# An antibody Fv against a helical protein from Arcicella

A phenylalanine stood out from a helix of the target, offering an aromatic ring amid arginine, leucine and glutamine side chains. The target was an Arcicella protein annotated as "Staphylococcal protein", possibly a single domain of it. All structures and binding outcomes described here were predicted by computation, and none came from an assay.

Target sequence: METSMSNTRIFFLVQQYHEMMSDNMQYIQEGIILLKQHFIQGTKTEELEKIEDELSSLHEQHTQNIYTCLQIKQAYLTDNKIIMNQLNQIFCMIECSIFRAECDFRRLIKRISE

Starting Fv: VH: EVQLVESGGGLIQPGGSLRLSCVVSGFIITERSMSWIRQAPGKGLEWVSVIGSEGETAYADSVKGRFTISRDSSQNTLYLQMNSLRAEDTAVYYCARGPDLFSAWGQGTLVTVSS VL: DIQMTQSPSPLSASVGDRVTITCQASQDISFYLNWYQQKPGKAPKLLIHDATFLQAGVPSRFSGSGSGTDFTFTISSLQPEDIATYYCQQSYSDSDTFGGGTKVEIK

Here is the predicted structure of the unmutated complex.
Amino acid sequence: METSMSNTRIFFLVQQYHEMMSDNMQYIQEGIILLKQHFIQGTKTEELEKIEDELSSLHEQHTQNIYTCLQIKQAYLTDNKIIMNQLNQIFCMIECSIFRAECDFRRLIKRISE
Amino acid sequence: EVQLVESGGGLIQPGGSLRLSCVVSGFIITERSMSWIRQAPGKGLEWVSVIGSEGETAYADSVKGRFTISRDSSQNTLYLQMNSLRAEDTAVYYCARGPDLFSAWGQGTLVTVSS
Amino acid sequence: DIQMTQSPSPLSASVGDRVTITCQASQDISFYLNWYQQKPGKAPKLLIHDATFLQAGVPSRFSGSGSGTDFTFTISSLQPEDIATYYCQQSYSDSDTFGGGTKVEIK
């Protein structure tokens, strides 16, 4: 733990993460819509139910990440001293959550395309 | 479909001014960070400037004080005002979406600064 | 500024070959490294973000690895459409910097 990032640098990275999670969310929402169409047509299998559960989990995961990104952006823009004093710690936690979500998203997308 | 279309490039003398435009479609320009990146003929890529979704800006040292990034939400357009142009500003100028990850790019517009 | 050094440049290979491009940063940039492909007369295209994550729609023959100062970009089996110049780019500092590029050509 040698150097921490500046609050300005963290702010720009959080903007990038917000945009990335939003892009993934678009794919997740499209996938949920497609599965609901299959279920209406009566083609519900155990594998499709597992994919639905994974998409729902990804949706929640991405929703929480987006919300946290928005809270950090708001705190930066309003100079919330309490949050700004803890920003490096908060960023470390959100970054871990972002990359976990990215990893899970990429794994599911690869599986669905097969 | 995301599209970015640059315009406004041309031939200009040293010390002159030029304004580049980038019309975007497929997203609302104020919801995303936008950057200008340039490429001198036969050379690599160089980041120039960014405007964040909240309006905050940053510039490369080589253009600071001479270039101004801005946007017009009603026209969904990004701008780069270039003043006090120098021969070393000669490049293809790309607009790109992103502050650090440049996920979408325009086709570029050529700026040539010479006598 | 963080300097990014790419090698080799240029690189000649045959269709089907495994192609490896390296990128070295002048300081530790953790995993904040991205890879772009630029075909002649075209804008760059983002392939890999944060060292290892493939963008949606990018073929699986492309991969990235590394952290710290040394990063590797690999095409497992070169295809004719992969002829391009490849750039690394760090996003660790306030000023993004790109590598000098590696032009991949057919033997």

Numbering is sequential along each chain, not by an antibody scheme. Binder residues are marked heavy or light, and all others belong to the target.

At the start, the heavy chain lay along the helix bearing that phenylalanine, F12, with Q15, Q16 and E19. The light chain reached from M5 and R9 across to E95 and F99.

## Light Y92F and light D96S

Together, light Y92F and light D96S in CDR-L3 were predicted to strengthen binding. The ring, now without its hydroxyl, still lay on M5 and also met T3, while its backbone kept a hydrogen bond to R9. The serine removed a charge that had only grazed R9. Neither replacement could be credited alone, and both were carried forward.

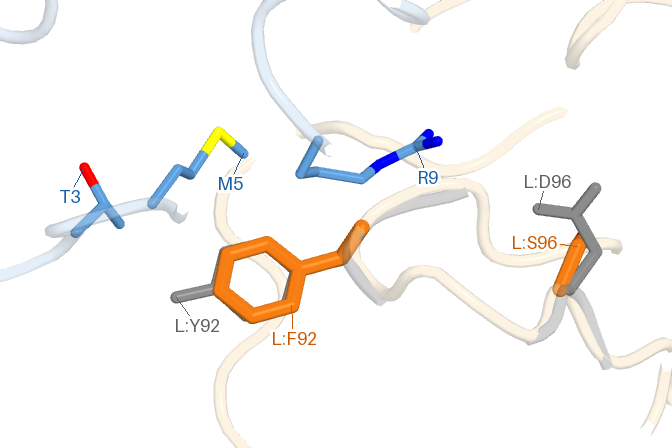
Light Y92F and light D96S beside T3, M5 and R9, with old side chains gray, new ones orange and target residues blue. Dashes in these pictures mark polar contacts in a single prediction; the discussion ignores those that don't recur across predictions.

## Light D50L and light F53L

The predicted effect of light D50L with light F53L, both in CDR-L2, was negative. The aspartate had touched F99, and the phenylalanine had covered F99, E102, C103 and R106. Both leucines settled against E95 instead, suggesting a cost for leaving the F99 patch.

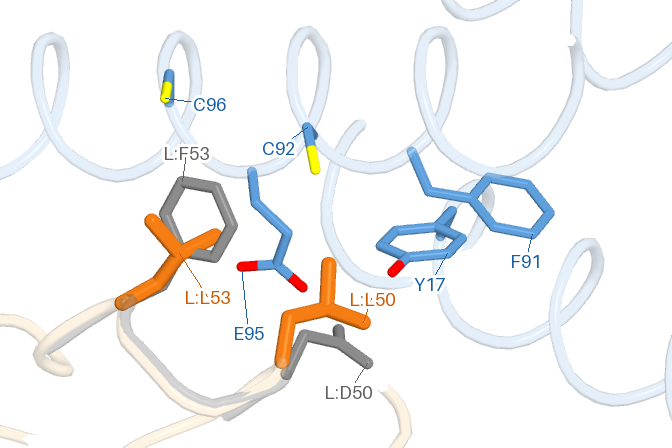
Light D50L and light F53L near Y17, F91 and E95, with the old binder laid onto the new pose.

## Light F53T

On its own, light F53T was predicted to weaken binding. The short threonine only brushed R106, and neighbouring light H49 lost M20 and E102. A broad ring probably suited this helical surface because it could reach F99 and the adjacent turns at once.

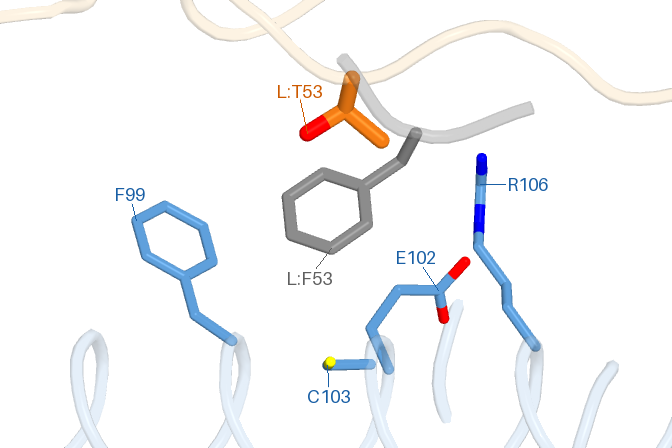
Light F53T with F99, E102, C103 and R106.

## Heavy L101F

Heavy L101F, in CDR-H3, was predicted to be highly advantageous and was kept. Like the leucine, the phenylalanine rested on Q16 and hydrogen-bonded to it through the backbone. The differences lay elsewhere: heavy P99 gained F12, heavy D100 gained L13, and the backbone of heavy E54 bonded to Q15, while light H49 let go of M20 and E102. The larger ring may have seated the loop better, since its own contacts did not explain the gain.

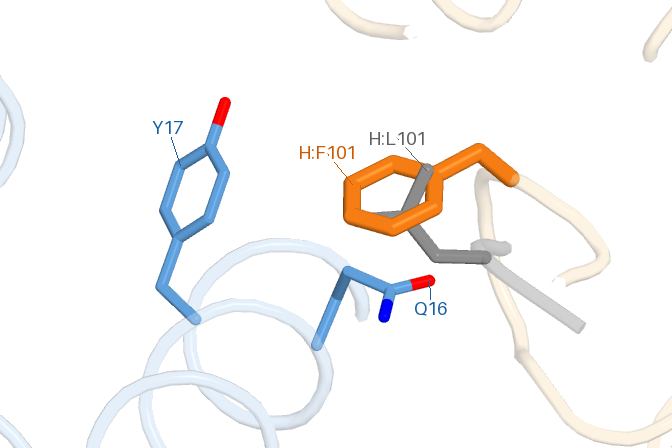
Heavy L101F with Q16 and Y17.

## Heavy P99T and light Y32N

Combining heavy P99T in CDR-H3 with light Y32N in CDR-L1 had a strongly negative predicted effect. The variant could not be placed reliably on the target, so its contacts were unknown. It gave up a rigid proline against F12 and Q16 and a tyrosine spanning M5, L13 and E95, and either loss could have been responsible.

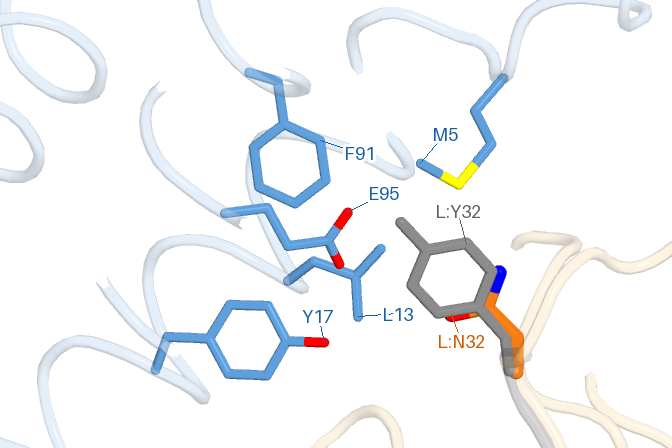
Light Y32N near M5, L13 and E95, with the variant laid onto the earlier design's pose.

## Heavy D100V

Heavy D100V in CDR-H3 was predicted to strengthen binding. The valine surrendered a salt bridge with R9 but kept L13, Q16 and the backbone bond to Q16, and it added F12. Next door, heavy F101 reached Y17. A nonpolar side chain apparently suited the surface of F12 and L13 better than a carboxylate, which is costly to strip of water. This variant became the best design so far.

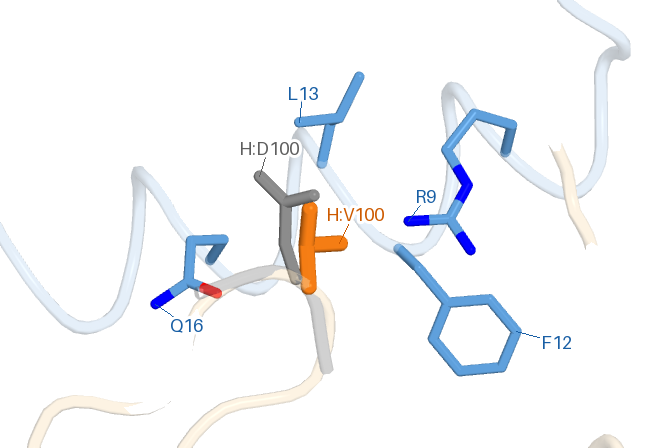
Heavy D100V among R9, F12, L13 and Q16.

## Light S91R

In CDR-L3, light S91R was predicted to be severely damaging. The serine had hardly met R9, whereas the arginine bonded to it through the backbone, lay on L13 and hydrogen-bonded to Y17. However, light Y32 lost L13, heavy F101 lost Y17, and light D50 lost its bond to Y17. The long, charged side chain seemed to displace better-placed neighbours.

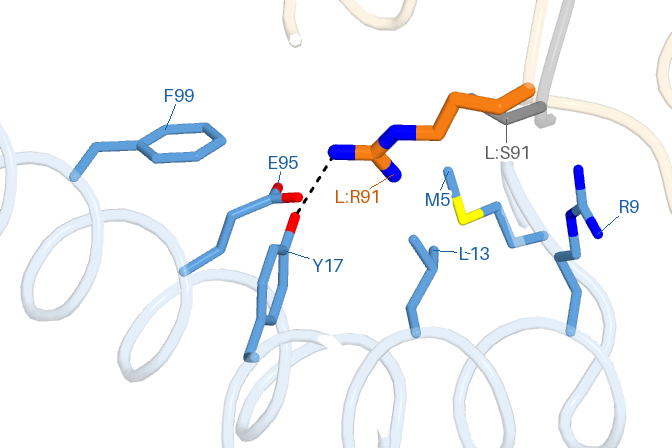
Light S91R with R9, L13, Y17 and E95.

## Light Y32L

The predicted effect of light Y32L was negative. Leucine preserved the nonpolar contacts with M5 and L13 and added M84, but lost both the packing and the hydrogen bond at E95. Heavy CDR-H2 also gave up contacts with F11, Q15 and K73. The tyrosine's reach to E95 may have helped orient the whole Fv.

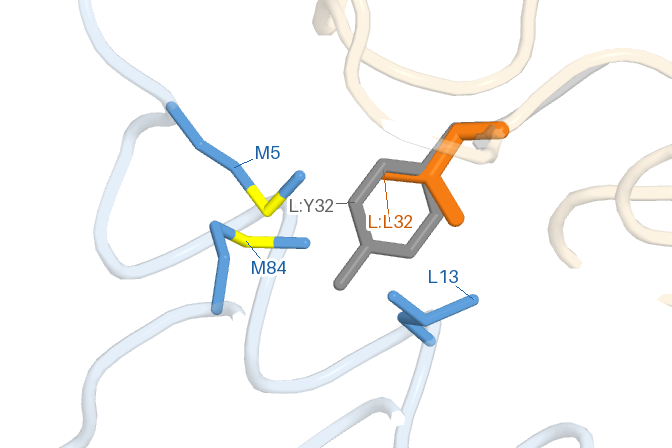
Light Y32L near M5, L13 and M84, with the old binder laid onto the new pose.

## Light Y32I and light D50Y

Light Y32I paired with light D50Y was predicted to weaken binding greatly. The isoleucine retained only L13. The new tyrosine lay against L13 and Y17, without the aspartate's hydrogen bond to Y17 or its contact with F99, and the pose shifted. Losing the polar links to E95 and Y17 was a plausible cause, though the replacements were not separated.

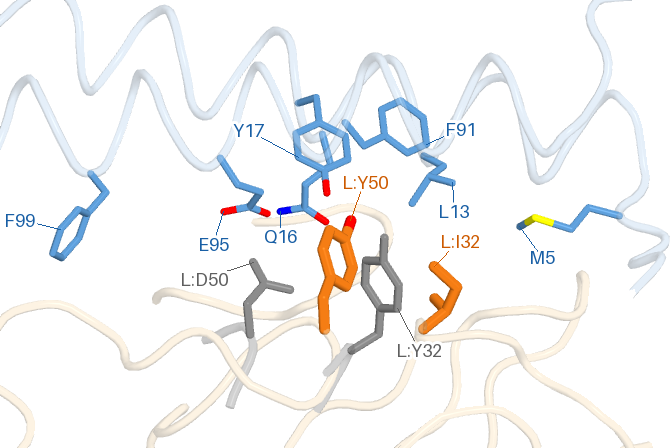
Light Y32I and light D50Y with L13, Y17, E95 and F99.

## Heavy E54Q

Heavy E54Q in CDR-H2 was predicted to be tolerated, with no gain over the best design so far, and was not kept. Glutamine stayed on L77 but lost F11 and the salt bridge with K73. That ion pair probably contributed little, as is common where water competes for the charges.

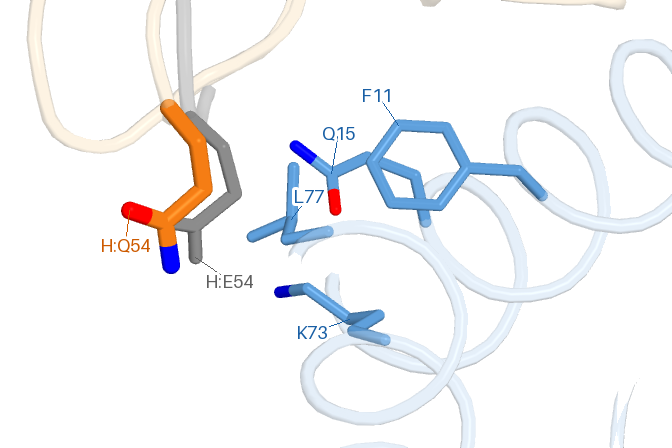
Heavy E54Q with F11, Q15, K73 and L77.

## Heavy G52H

For heavy G52H, also in CDR-H2, the predicted effect was strongly negative. Glycine had sat just at the edge of F12 and Q15. Histidine pressed on F12, while heavy V50 lost that ring, heavy S53 lost its backbone bond to Q15, and heavy E54 left F11. The imidazole may have been too bulky for the space.

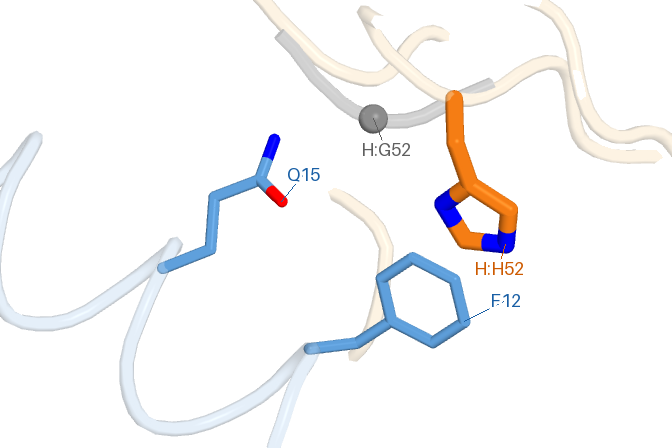
Heavy G52H beside F12 and Q15.

## Heavy E54G

Heavy E54G left predicted binding about unchanged and was not adopted. Removing the side chain erased its contacts with F11, K73 and L77, although others appeared, including a hydrogen bond from heavy S33 to Q15. As with glutamine, the K73 salt bridge looked dispensable.

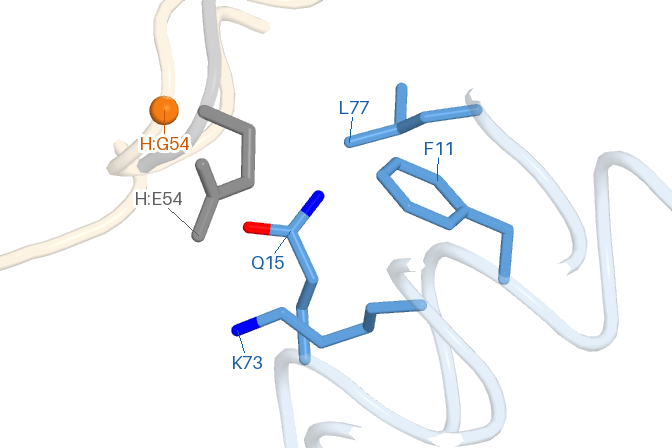
Heavy E54G with F11, Q15, K73 and L77.

## Light A56P

The predicted effect of light A56P in CDR-L2 was neutral, so alanine stayed. It had only skimmed R106, and proline made no lasting contact, as might be expected at the rim of an interface.

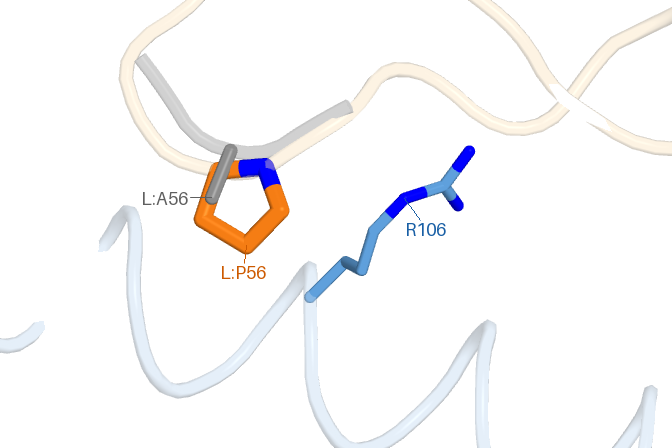
Light A56P near R106.

## Heavy E56A

Heavy E56A in CDR-H2 was predicted to be tolerated, without a benefit to carry forward. Alanine kept F11 but no longer reached L77, and heavy E54 lost its packing against F11 and K73. Neither length nor charge seemed necessary here.

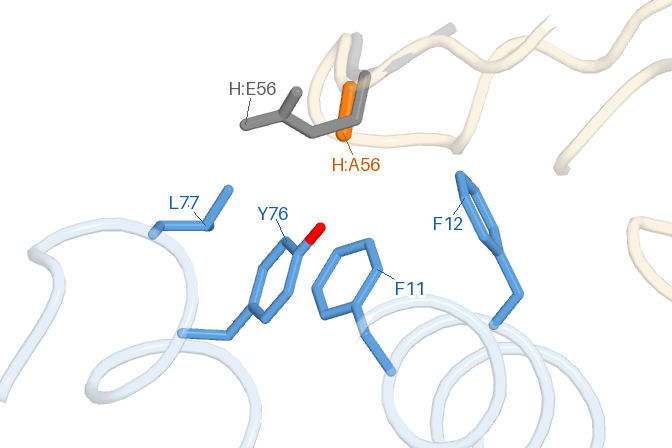
Heavy E56A with F11, F12, Y76 and L77.

## Heavy G52V

With heavy G52V, predicted binding was about level with the best design so far, which was retained. Valine fitted against F11, F12 and Q15, where glycine had made little contact. As with histidine, heavy S53 lost its backbone bond to Q15 and heavy E54 left F11, so those losses alone could not explain the histidine's penalty. The smaller, nonpolar valine perhaps repaid them with its own packing.

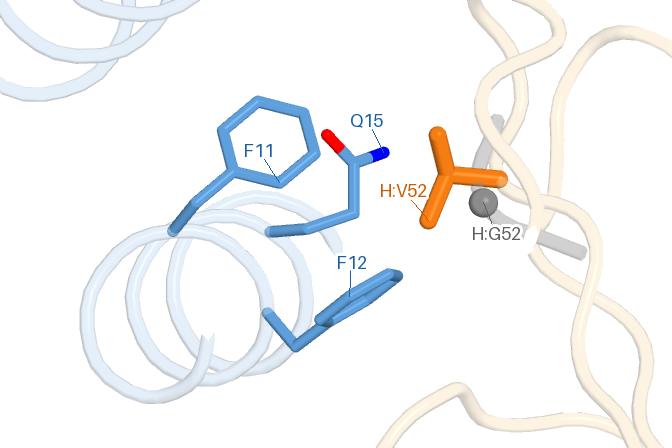
Heavy G52V with F11, F12 and Q15.

## Light Y32F and light F92V

The variant carrying light Y32F and light F92V was predicted to be very damaging. Lacking the hydroxyl, light F32 held M5 and L13 but exchanged E95 for F91. Light V92 kept M5 and lost T3 and S4, and heavy CDR-H2 again shed contacts. This was consistent with a role for the E95 hydrogen bond, but the missing CDR-L3 ring could also have mattered.

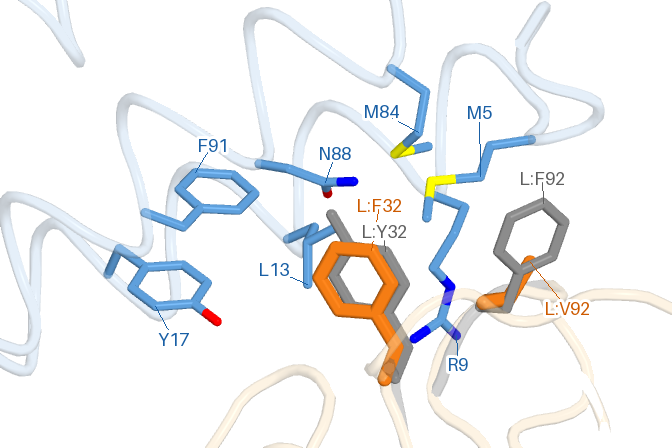
Light Y32F and light F92V near M5, R9, L13 and F91, with the old binder laid onto the new pose.

## Heavy V50I and light D94H

Heavy V50I in CDR-H2 and light D94H in CDR-L3 were together predicted to weaken binding sharply. Isoleucine lay on F12 as valine had. Histidine touched T8 but lost the aspartate's hydrogen bond to S6 and its backbone bond to R9. The contacts pointed toward the light replacement, although crowding by isoleucine could not be excluded.

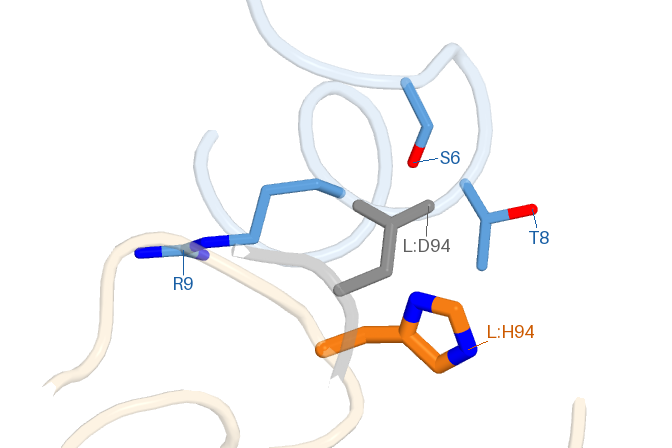
Light D94H with S6, T8 and R9.

## Heavy E56S and heavy V100T

Heavy E56S with heavy V100T was predicted to make little difference and was not kept. Serine only grazed F11 and L77, where glutamate had packed. Threonine, shaped much like valine, retained F12, L13 and the backbone bond to Q16 and added a side-chain bond to Q16, while heavy F101 lost Y17. A small, branched, uncharged residue appeared sufficient there.

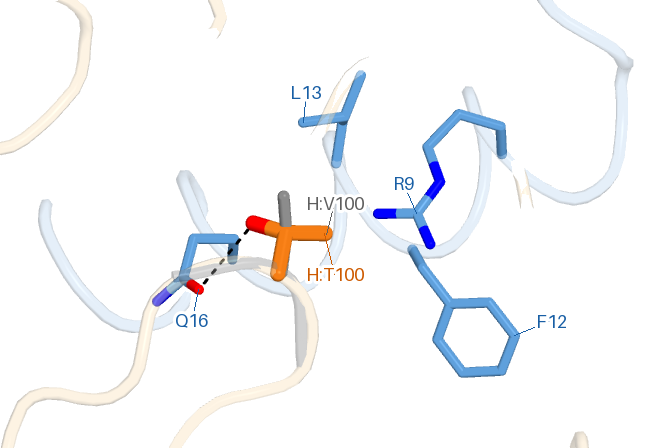
Heavy V100T among R9, F12, L13 and Q16.

## Light Y92F, light D96S, heavy L101F and heavy D100V

The best design overall carried these four replacements. It was predicted to bind far more strongly than the starting Fv, with a confidently modelled interface.

Final Fv: VH: EVQLVESGGGLIQPGGSLRLSCVVSGFIITERSMSWIRQAPGKGLEWVSVIGSEGETAYADSVKGRFTISRDSSQNTLYLQMNSLRAEDTAVYYCARGPVFFSAWGQGTLVTVSS VL: DIQMTQSPSPLSASVGDRVTITCQASQDISFYLNWYQQKPGKAPKLLIHDATFLQAGVPSRFSGSGSGTDFTFTISSLQPEDIATYYCQQSFSDSSTFGGGTKVEIK

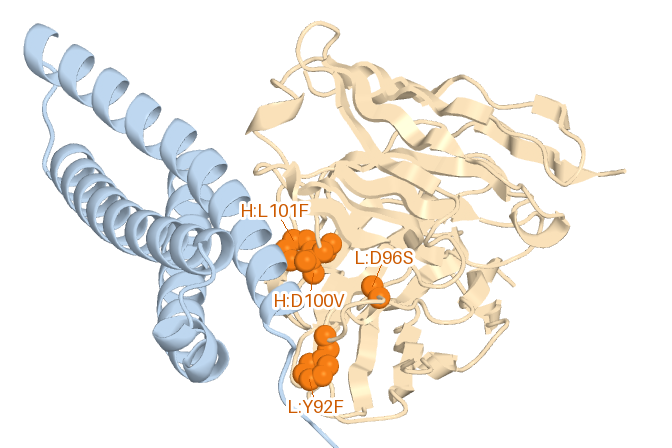
The whole final complex, with the target pale blue, the binder pale orange and side chains that differ from the start as orange spheres.

Against F12, L13, Q16 and Y17, the predictions favored a largely nonpolar CDR-H3 tip: heavy F101 and a small branched residue at heavy 100, beside the retained heavy P99. On the light chain they favored tyrosine at light 32, joining a ring on M5 and L13 to a hydrogen bond with E95, and an aromatic at light 53 over F99. Light F92, light D50 and light D94 also looked worth keeping, although their evidence, like that for heavy P99, came only from paired replacements.

Heavy 54, heavy 56 and light 56 were permissive, and salt bridges to K73 and R9 appeared optional. The predictions argued against arginine at light 91, histidine at heavy 52 (where glycine or valine fitted), and smaller substitutes for the light-chain rings. Added bulk was favored where it helped its neighbours settle onto the helix around F12.